A binder for this bacterial nucleotidyltransferase has to cover a hydrophobic surface, built from helices and strands, while satisfying the polar side chains and exposed backbone of the loops around it. All structures and binding effects described here are computed predictions, not measurements.

Target sequence: MTIHTVPQIGNVLRNAVTFNFKNPSEVIMNADSLLTQVEQLFNLLESRNVDYVLVGGIAMLTYVEGRNTQDIDLIMALPSLSKLPEIKIDSQDMYFARGKFGELQIDILLTKNPLFAKVEKDYTTTKQFMDRRIRCATVEGLILLKLFALPSLYRQGSFERVGMYENDIATLIHAFNPDMKSLVKELNSYLNETDMAEAKRIVADIETRIQRFRKANK

Starting minibinder, 70 residues: SNLSYMFVLVFLADEVEELIKKGDFKKARKGLKKYERMLNIFKKAAKGRDKKTIEKFEKILNEFKKILYN

Computed backbone of the complex, before any changes:
Amino acid sequence: MTIHTVPQIGNVLRNAVTFNFKNPSEVIMNADSLLTQVEQLFNLLESRNVDYVLVGGIAMLTYVEGRNTQDIDLIMALPSLSKLPEIKIDSQDMYFARGKFGELQIDILLTKNPLFAKVEKDYTTTKQFMDRRIRCATVEGLILLKLFALPSLYRQGSFERVGMYENDIATLIHAFNPDMKSLVKELNSYLNETDMAEAKRIVADIETRIQRFRKANK
Amino acid sequence: SNLSYMFVLVFLADEVEELIKKGDFKKARKGLKKYERMLNIFKKAAKGRDKKTIEKFEKILNEFKKILYN
Repeated sequence: MTIHTVPQIGNVLRNAVTFNFKNPSEVIMNADSLLTQVEQLFNLLESRNVDYVLVGGIAMLTYVEGRNTQDIDLIMALPSLSKLPEIKIDSQDMYFARGKFGELQIDILLTKNPLFAKVEKDYTTTKQFMDRRIRCATVEGLILLKLFALPSLYRQGSFERVGMYENDIATLIHAFNPDMKSLVKELNSYLNETDMAEAKRIVADIETRIQRFRKANK
Repeated sequence: SNLSYMFVLVFLADEVEELIKKGDFKKARKGLKKYERMLNIFKKAAKGRDKKTIEKFEKILNEFKKILYN
């Protein structure tokens, strides 16, 4: 007979995974594994009461399988970033910062951009991460961010990232069937006329490919 | 990438722990099988790297097995 005890359940992840992190507020500067560095990052975010939203490829993994990524993407305000001097900034402009936390590549979407602020405010949810809760973008928030970025990625000739973002959007639409008319309408407030026309074309192309995929697999 | 595998393993472990807390041990066992498969994939992809991280995920596997299969 299997014994089901509540006290053991509450500590499994802490006892087995976070053994290097006995005090949640403690910072370990030269962590020896990527997982420990991730634990330290989220511990700092929580202990310093930093407002953030997890986005990008890691957030995609909370919704879909098989997404490959090499960085952690966060929305936050510039004053919030100032609370994290452990993130060594490599480059920064008005809307983006890039840096490293230990070996972790960190990409920051700054809330001075009105869409990033909108997603932080209205397109967030919470997810369990080990023994804490983290803020993460919704399916709709992820779609908005990727559609917002695509016109610029096309102009840059960043075709690998274009392909990745379009596949992400297609996968989310197929799996969750969000209200795309509403999202496209929302997006119009954040793109100029030329970029908005391109974003509409991209959505139409993606939806056509999904319809063809569904017909081929019936 | 190794970062993606690590996050997937954490999300799967969190799901298993939540299912155990809810008393849904049948779904918890299914989730743990998925966790174990993903851990094996990560171990092959790491090619001997990330040994401490893999050890942590192996500890998690063993603890869940004690709870679900004792």

The binder's first helix supplies most of the starting interface, laying L3, M6, F7, V8, V10 and F11 against largely nonpolar target residues. On either side of that stretch, binder S4 and D14 hydrogen-bond to target loops, while the second and third helices add flanking contacts. Each mutant is made from, and compared with, the best design so far, called the template.

For this binder, D14S is predicted to help binding. In the first helix, serine keeps aspartate's hydrogen bond to the backbone of target M130 and its contact with Q128. The pose shifts, and binder S4 and Y5 engage target N68. A small, uncharged side chain may settle more easily against this backbone. D14S enters the template.

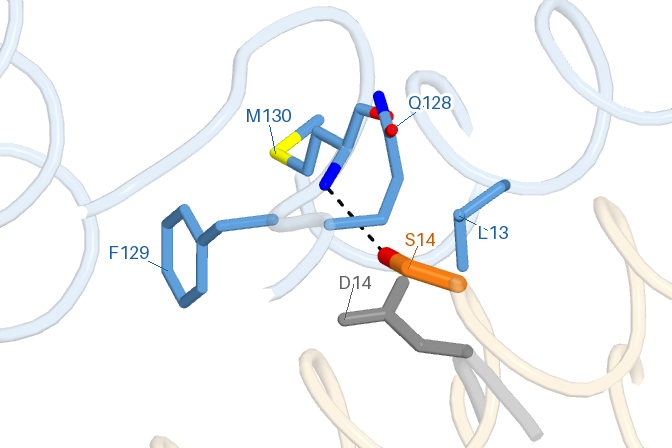
D14S beside target Q128, F129 and M130, with the old side chain gray, the new one orange and target residues blue. Here and below, any dashes link polar atoms that lie close in one sampled model; the text goes by what most predictions agree on, which may be fewer bonds.

Summed up briefly, the prediction for F7V is far better. Phenylalanine reaches target V38, F42, I58, I72 and F129, whereas valine touches only V38 and I58. Binder Y5, however, gains contacts with target L61 and R67 and a hydrogen bond to the G66 backbone. Less bulk plausibly lets the whole helix seat better. F7V is carried forward with D14S.

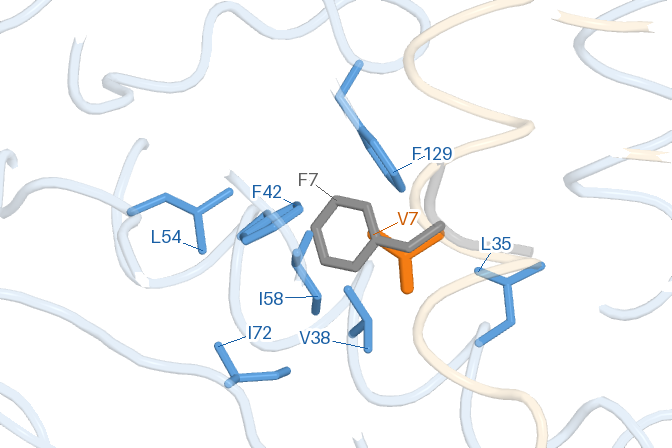
F7V among target V38, F42, I58, I72 and F129.

V7Y is annotated as strongly affinity-reducing in the prediction. Valine's fit against target V38 and I58 gives way to a complex that cannot be modelled reliably. Tyrosine probably restores excess bulk and adds a hydroxyl that is costly to bury. V7 stays.

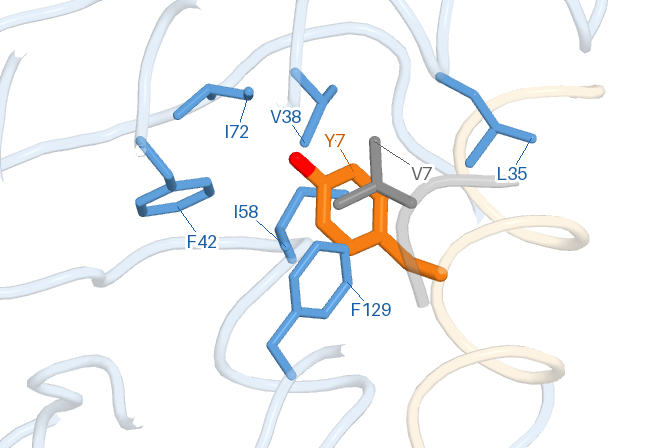
V7Y with target V38, F42 and I58.

Introduce V8A and what you get is no real shift in predicted binding. Alanine retains target L61 but gives up I58 and T62, while binder M38 picks up contact with target L61. Valine's extra reach appears dispensable, though the template keeps it.

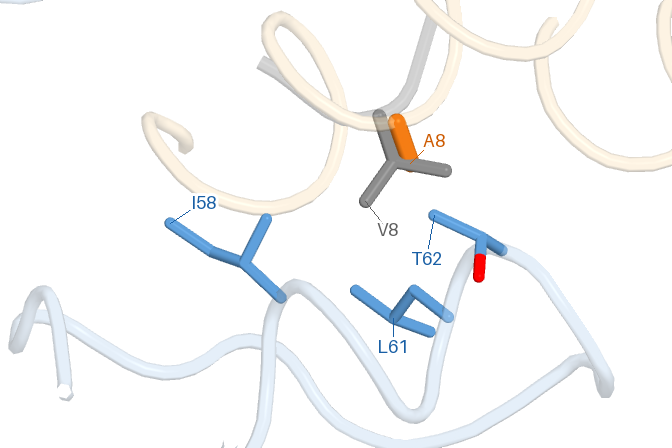
V8A facing target I58, L61 and T62.

Following F11K, the binder is expected to bind far more weakly. In the template, the ring lies among target F42, L54, T62, I134 and the strand from K127 to F129. The mutant has no dependable pose, plausibly because lysine brings a charge into a mostly hydrophobic pocket. F11 is retained.

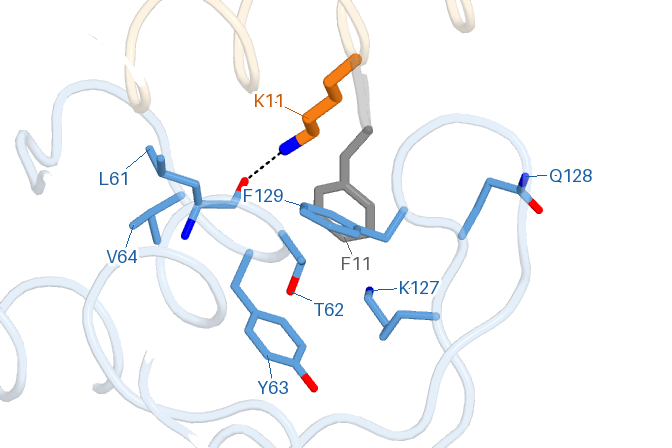
F11K near target T62, K127, Q128 and F129.

The S4G mutant is predicted to bind about as well as the template. Serine hydrogen-bonds to target N68 and the T69 backbone, and glycine reaches both through its own backbone. This suggests that the loop can be held without a hydroxyl. The template is unchanged.

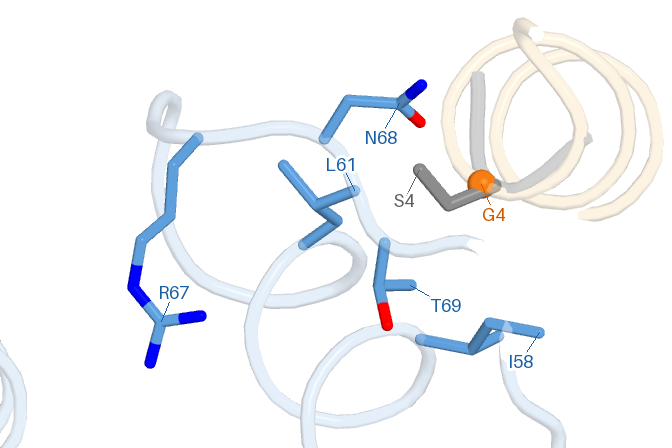
S4G beside target N68 and T69.

V8L greatly hinders this binder's computed binding. Leucine touches target L61 but loses I58 and T62, and binder Y5 comes away from target L61, G66 and R67. Alanine sheds the same direct contacts harmlessly, so the likelier cause is a longer side chain disturbing how the helix sits. V8 stays.

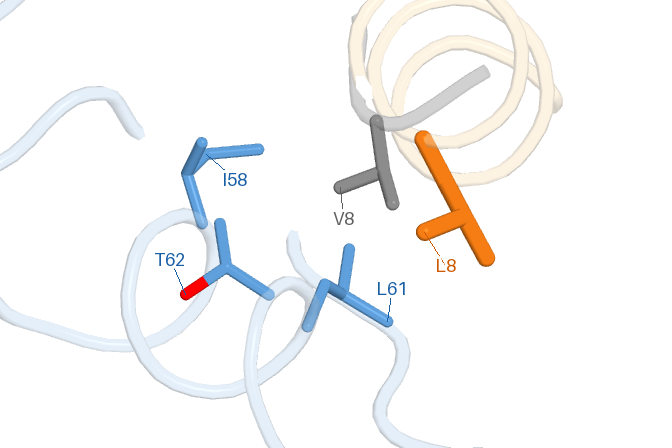
V8L facing target I58, L61 and T62.

In a word, the prediction for M38R is neutral. Methionine, in the second helix, only grazes target L61 and E65. Arginine rests against E65 and hydrogen-bonds to the backbone of target L61 and V64, but binder K34 loses its bond to the target T62 backbone. Gain and loss may cancel, and the mutation is not kept.

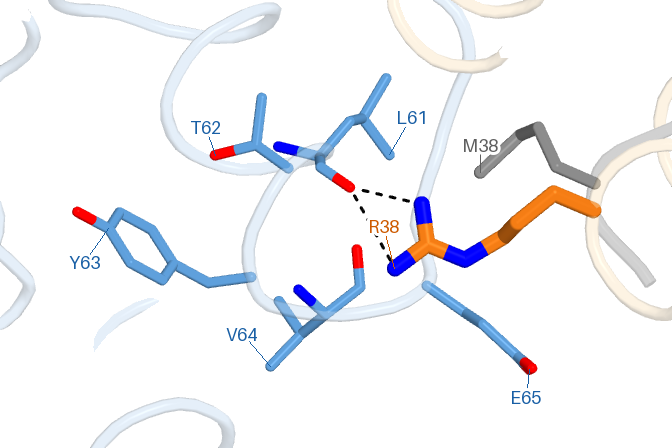
M38R near target L61, V64 and E65.

The computed annotation for I20K is affinity-neutral. Isoleucine, late in the first helix, leans on target I9, while lysine finds no lasting partner. That peripheral hydrophobic contact seems to contribute little. The template keeps I20.

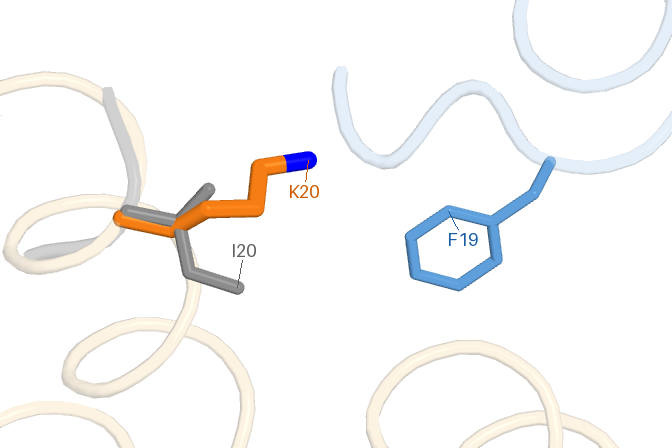
I20K near target F19, with the old binder laid onto the new pose.

Introduce L12S and modelled binding hardly moves. This first-helix leucine only brushes target T62, and serine makes no consistent contact, so there is apparently little to lose. L12 remains.

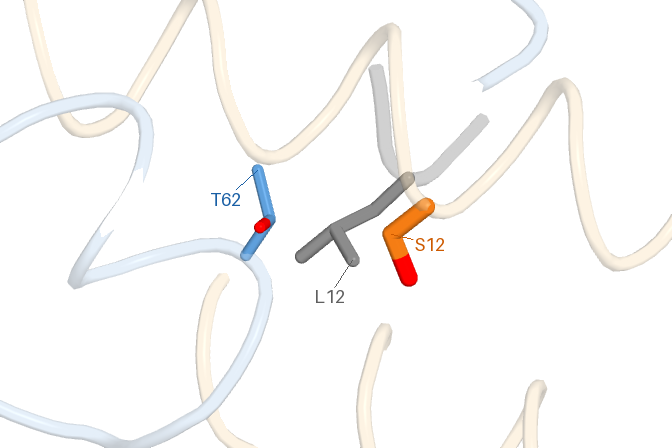
L12S beside target T62.

Following Y5P, predicted binding is weaker. Tyrosine lies along target L61, R67 and N68 and hydrogen-bonds to the G66 and N68 backbone; proline keeps only a contact with N68. Contacts also rearrange nearby, with binder L3 leaving target L34 and V38 for I72 and L104. Both the missing ring and proline's constrained backbone could contribute. Y5 stays.

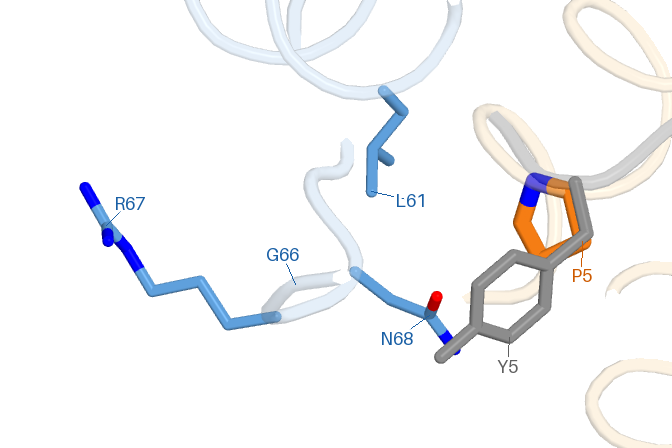
Y5P with target L61, G66, R67 and N68.

The Y5F mutant is expected to bind about as avidly as the template. Phenylalanine loses the hydrogen bonds but still covers target L61, R67 and N68. Read alongside proline, this suggests that the ring matters more than the hydroxyl. The template retains tyrosine.

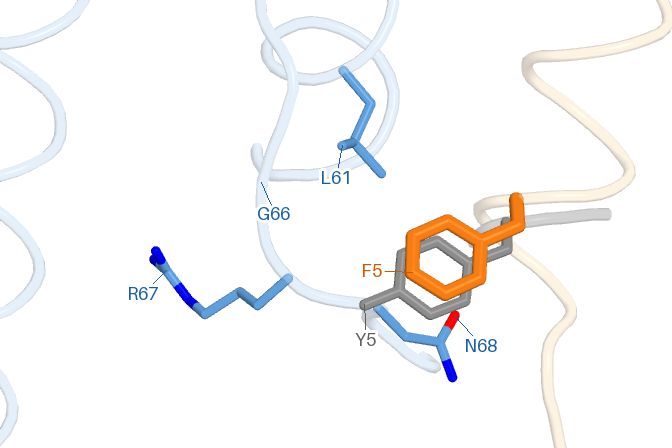
Y5F with target L61, G66, R67 and N68.

For this binder, F11N is predicted to hinder binding severely. No reliable placement emerges once the ring is gone from the pocket around target F42, L54 and F129. Asparagine is uncharged, so lysine's charge is unlikely to be the whole explanation at this position: both mutations remove a large hydrophobic anchor. F11 stays.

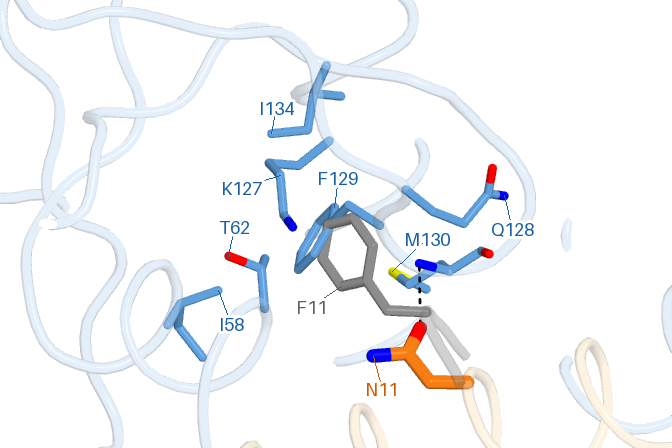
F11N among target T62, F129 and I134.

One word covers the computed effect of L3M: neutral. At the start of the first helix, methionine preserves leucine's contacts with target L34 and V38 and extends to I58 and Q70, while binder I60 loses target L13. Either nonpolar side chain seems adequate, and L3 is kept.

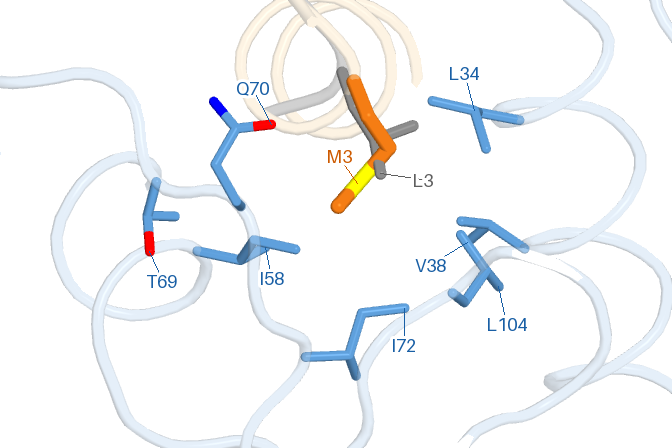
L3M among target L34, V38, I58 and Q70.

S4Q is annotated as affinity-reducing in the model. Glutamine gives up serine's hydrogen bond to target N68 but reaches G57, I58 and Q70 and bonds to T69 and the D71 backbone. Meanwhile, binder Y5 loses target G66 and R67. Since glycine is tolerated, the larger residue may crowd the loop despite its added contacts. S4 remains.

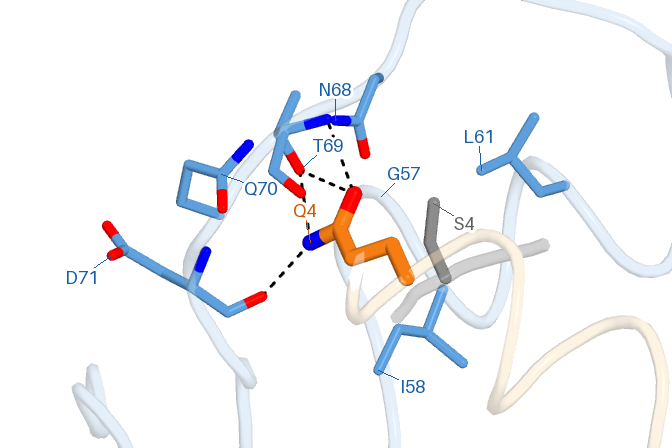
S4Q beside target I58, N68, T69, Q70 and D71.

Introduce K59Y and the result is essentially no change in predicted binding. Neither the template's lysine nor the tyrosine holds a steady target contact from this third-helix position, so the ring apparently has nothing to work against. The mutation is set aside.

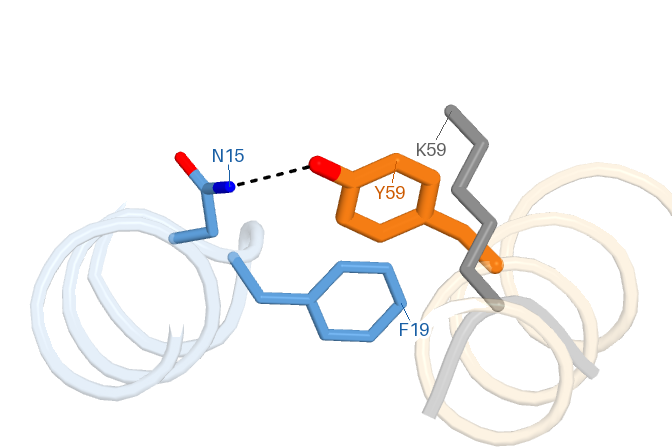
K59Y near target N15 and F19.

Following T53S, the binder is modelled to bind about as strongly as before. Threonine, also in the third helix, rests on target D32, which serine only skims. The lost methyl group seems unimportant at this polar edge. T53 stays.

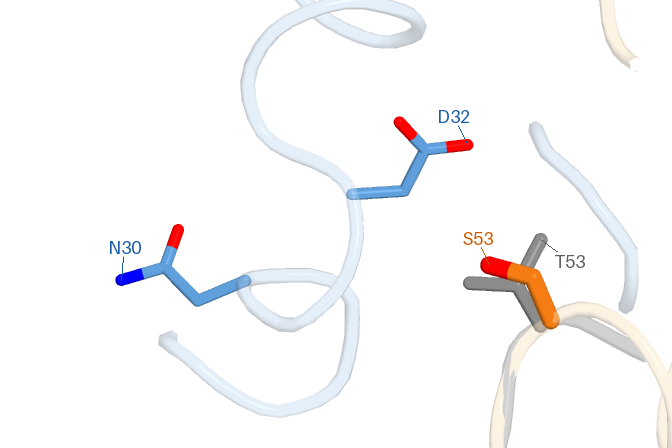
T53S near target N30 and D32.

The S14I mutant is predicted to bind far less avidly than the template. Serine fits against target Q128 and F129 and hydrogen-bonds to the M130 backbone, whereas isoleucine yields no trustworthy pose. Its branched, nonpolar side chain cannot make that bond and probably crowds the site. S14 is retained.

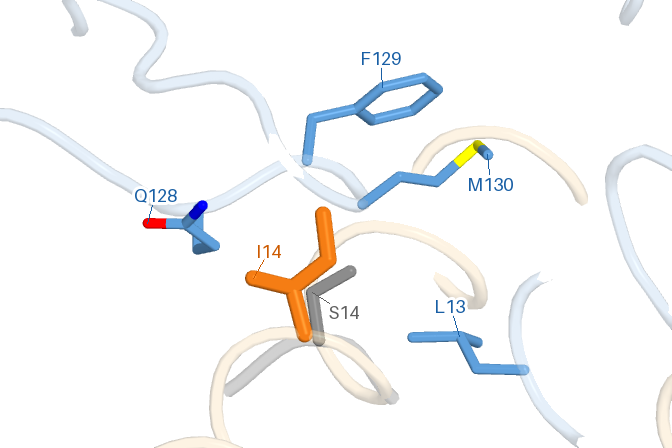
S14I beside target Q128, F129 and M130, with the mutant laid onto the earlier design's pose.

The best design of the series carries F7V and D14S. It ranks far above the start in predicted binding, and its interface is modelled with confidence.

Final sequence: SNLSYMVVLVFLASEVEELIKKGDFKKARKGLKKYERMLNIFKKAAKGRDKKTIEKFEKILNEFKKILYN

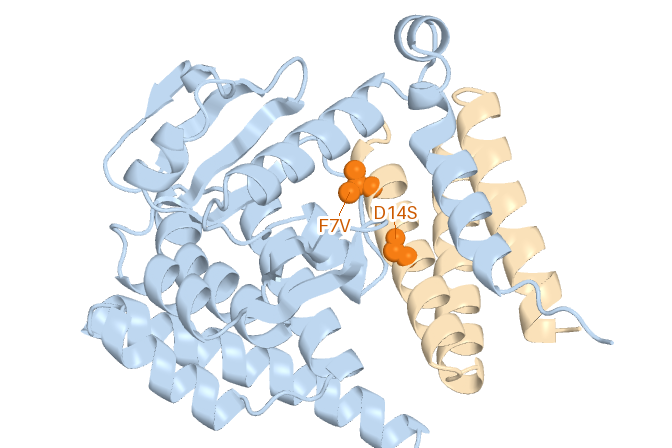
The final complex, with the target pale blue, the binder pale orange and the side chains changed by F7V and D14S as orange spheres.

The predictions favor a closely seated first helix, anchored by binder F11 in the pocket around target F42, L54, F129 and I134. Next to that anchor they prefer compact nonpolar residues: valine at binder position 7, against target V38 and I58, and valine or alanine at position 8, against target L61. Binder position 14 does best with serine, bonded to the target M130 backbone. Along the target loop from G66 to T69, the binder is best served by serine or glycine at position 4 and an aromatic ring at position 5. Position 3 accepts leucine or methionine, and the mutations tried at binder positions 12, 20, 38, 53 and 59 make little difference.

The same predictions argue against aromatic bulk at binder position 7, leucine at 8, polar or charged replacements at 11, isoleucine or aspartate at 14, glutamine at 4 and proline at 5. On this surface, they favor a side chain that lets its neighbours settle over one that simply touches more of the target.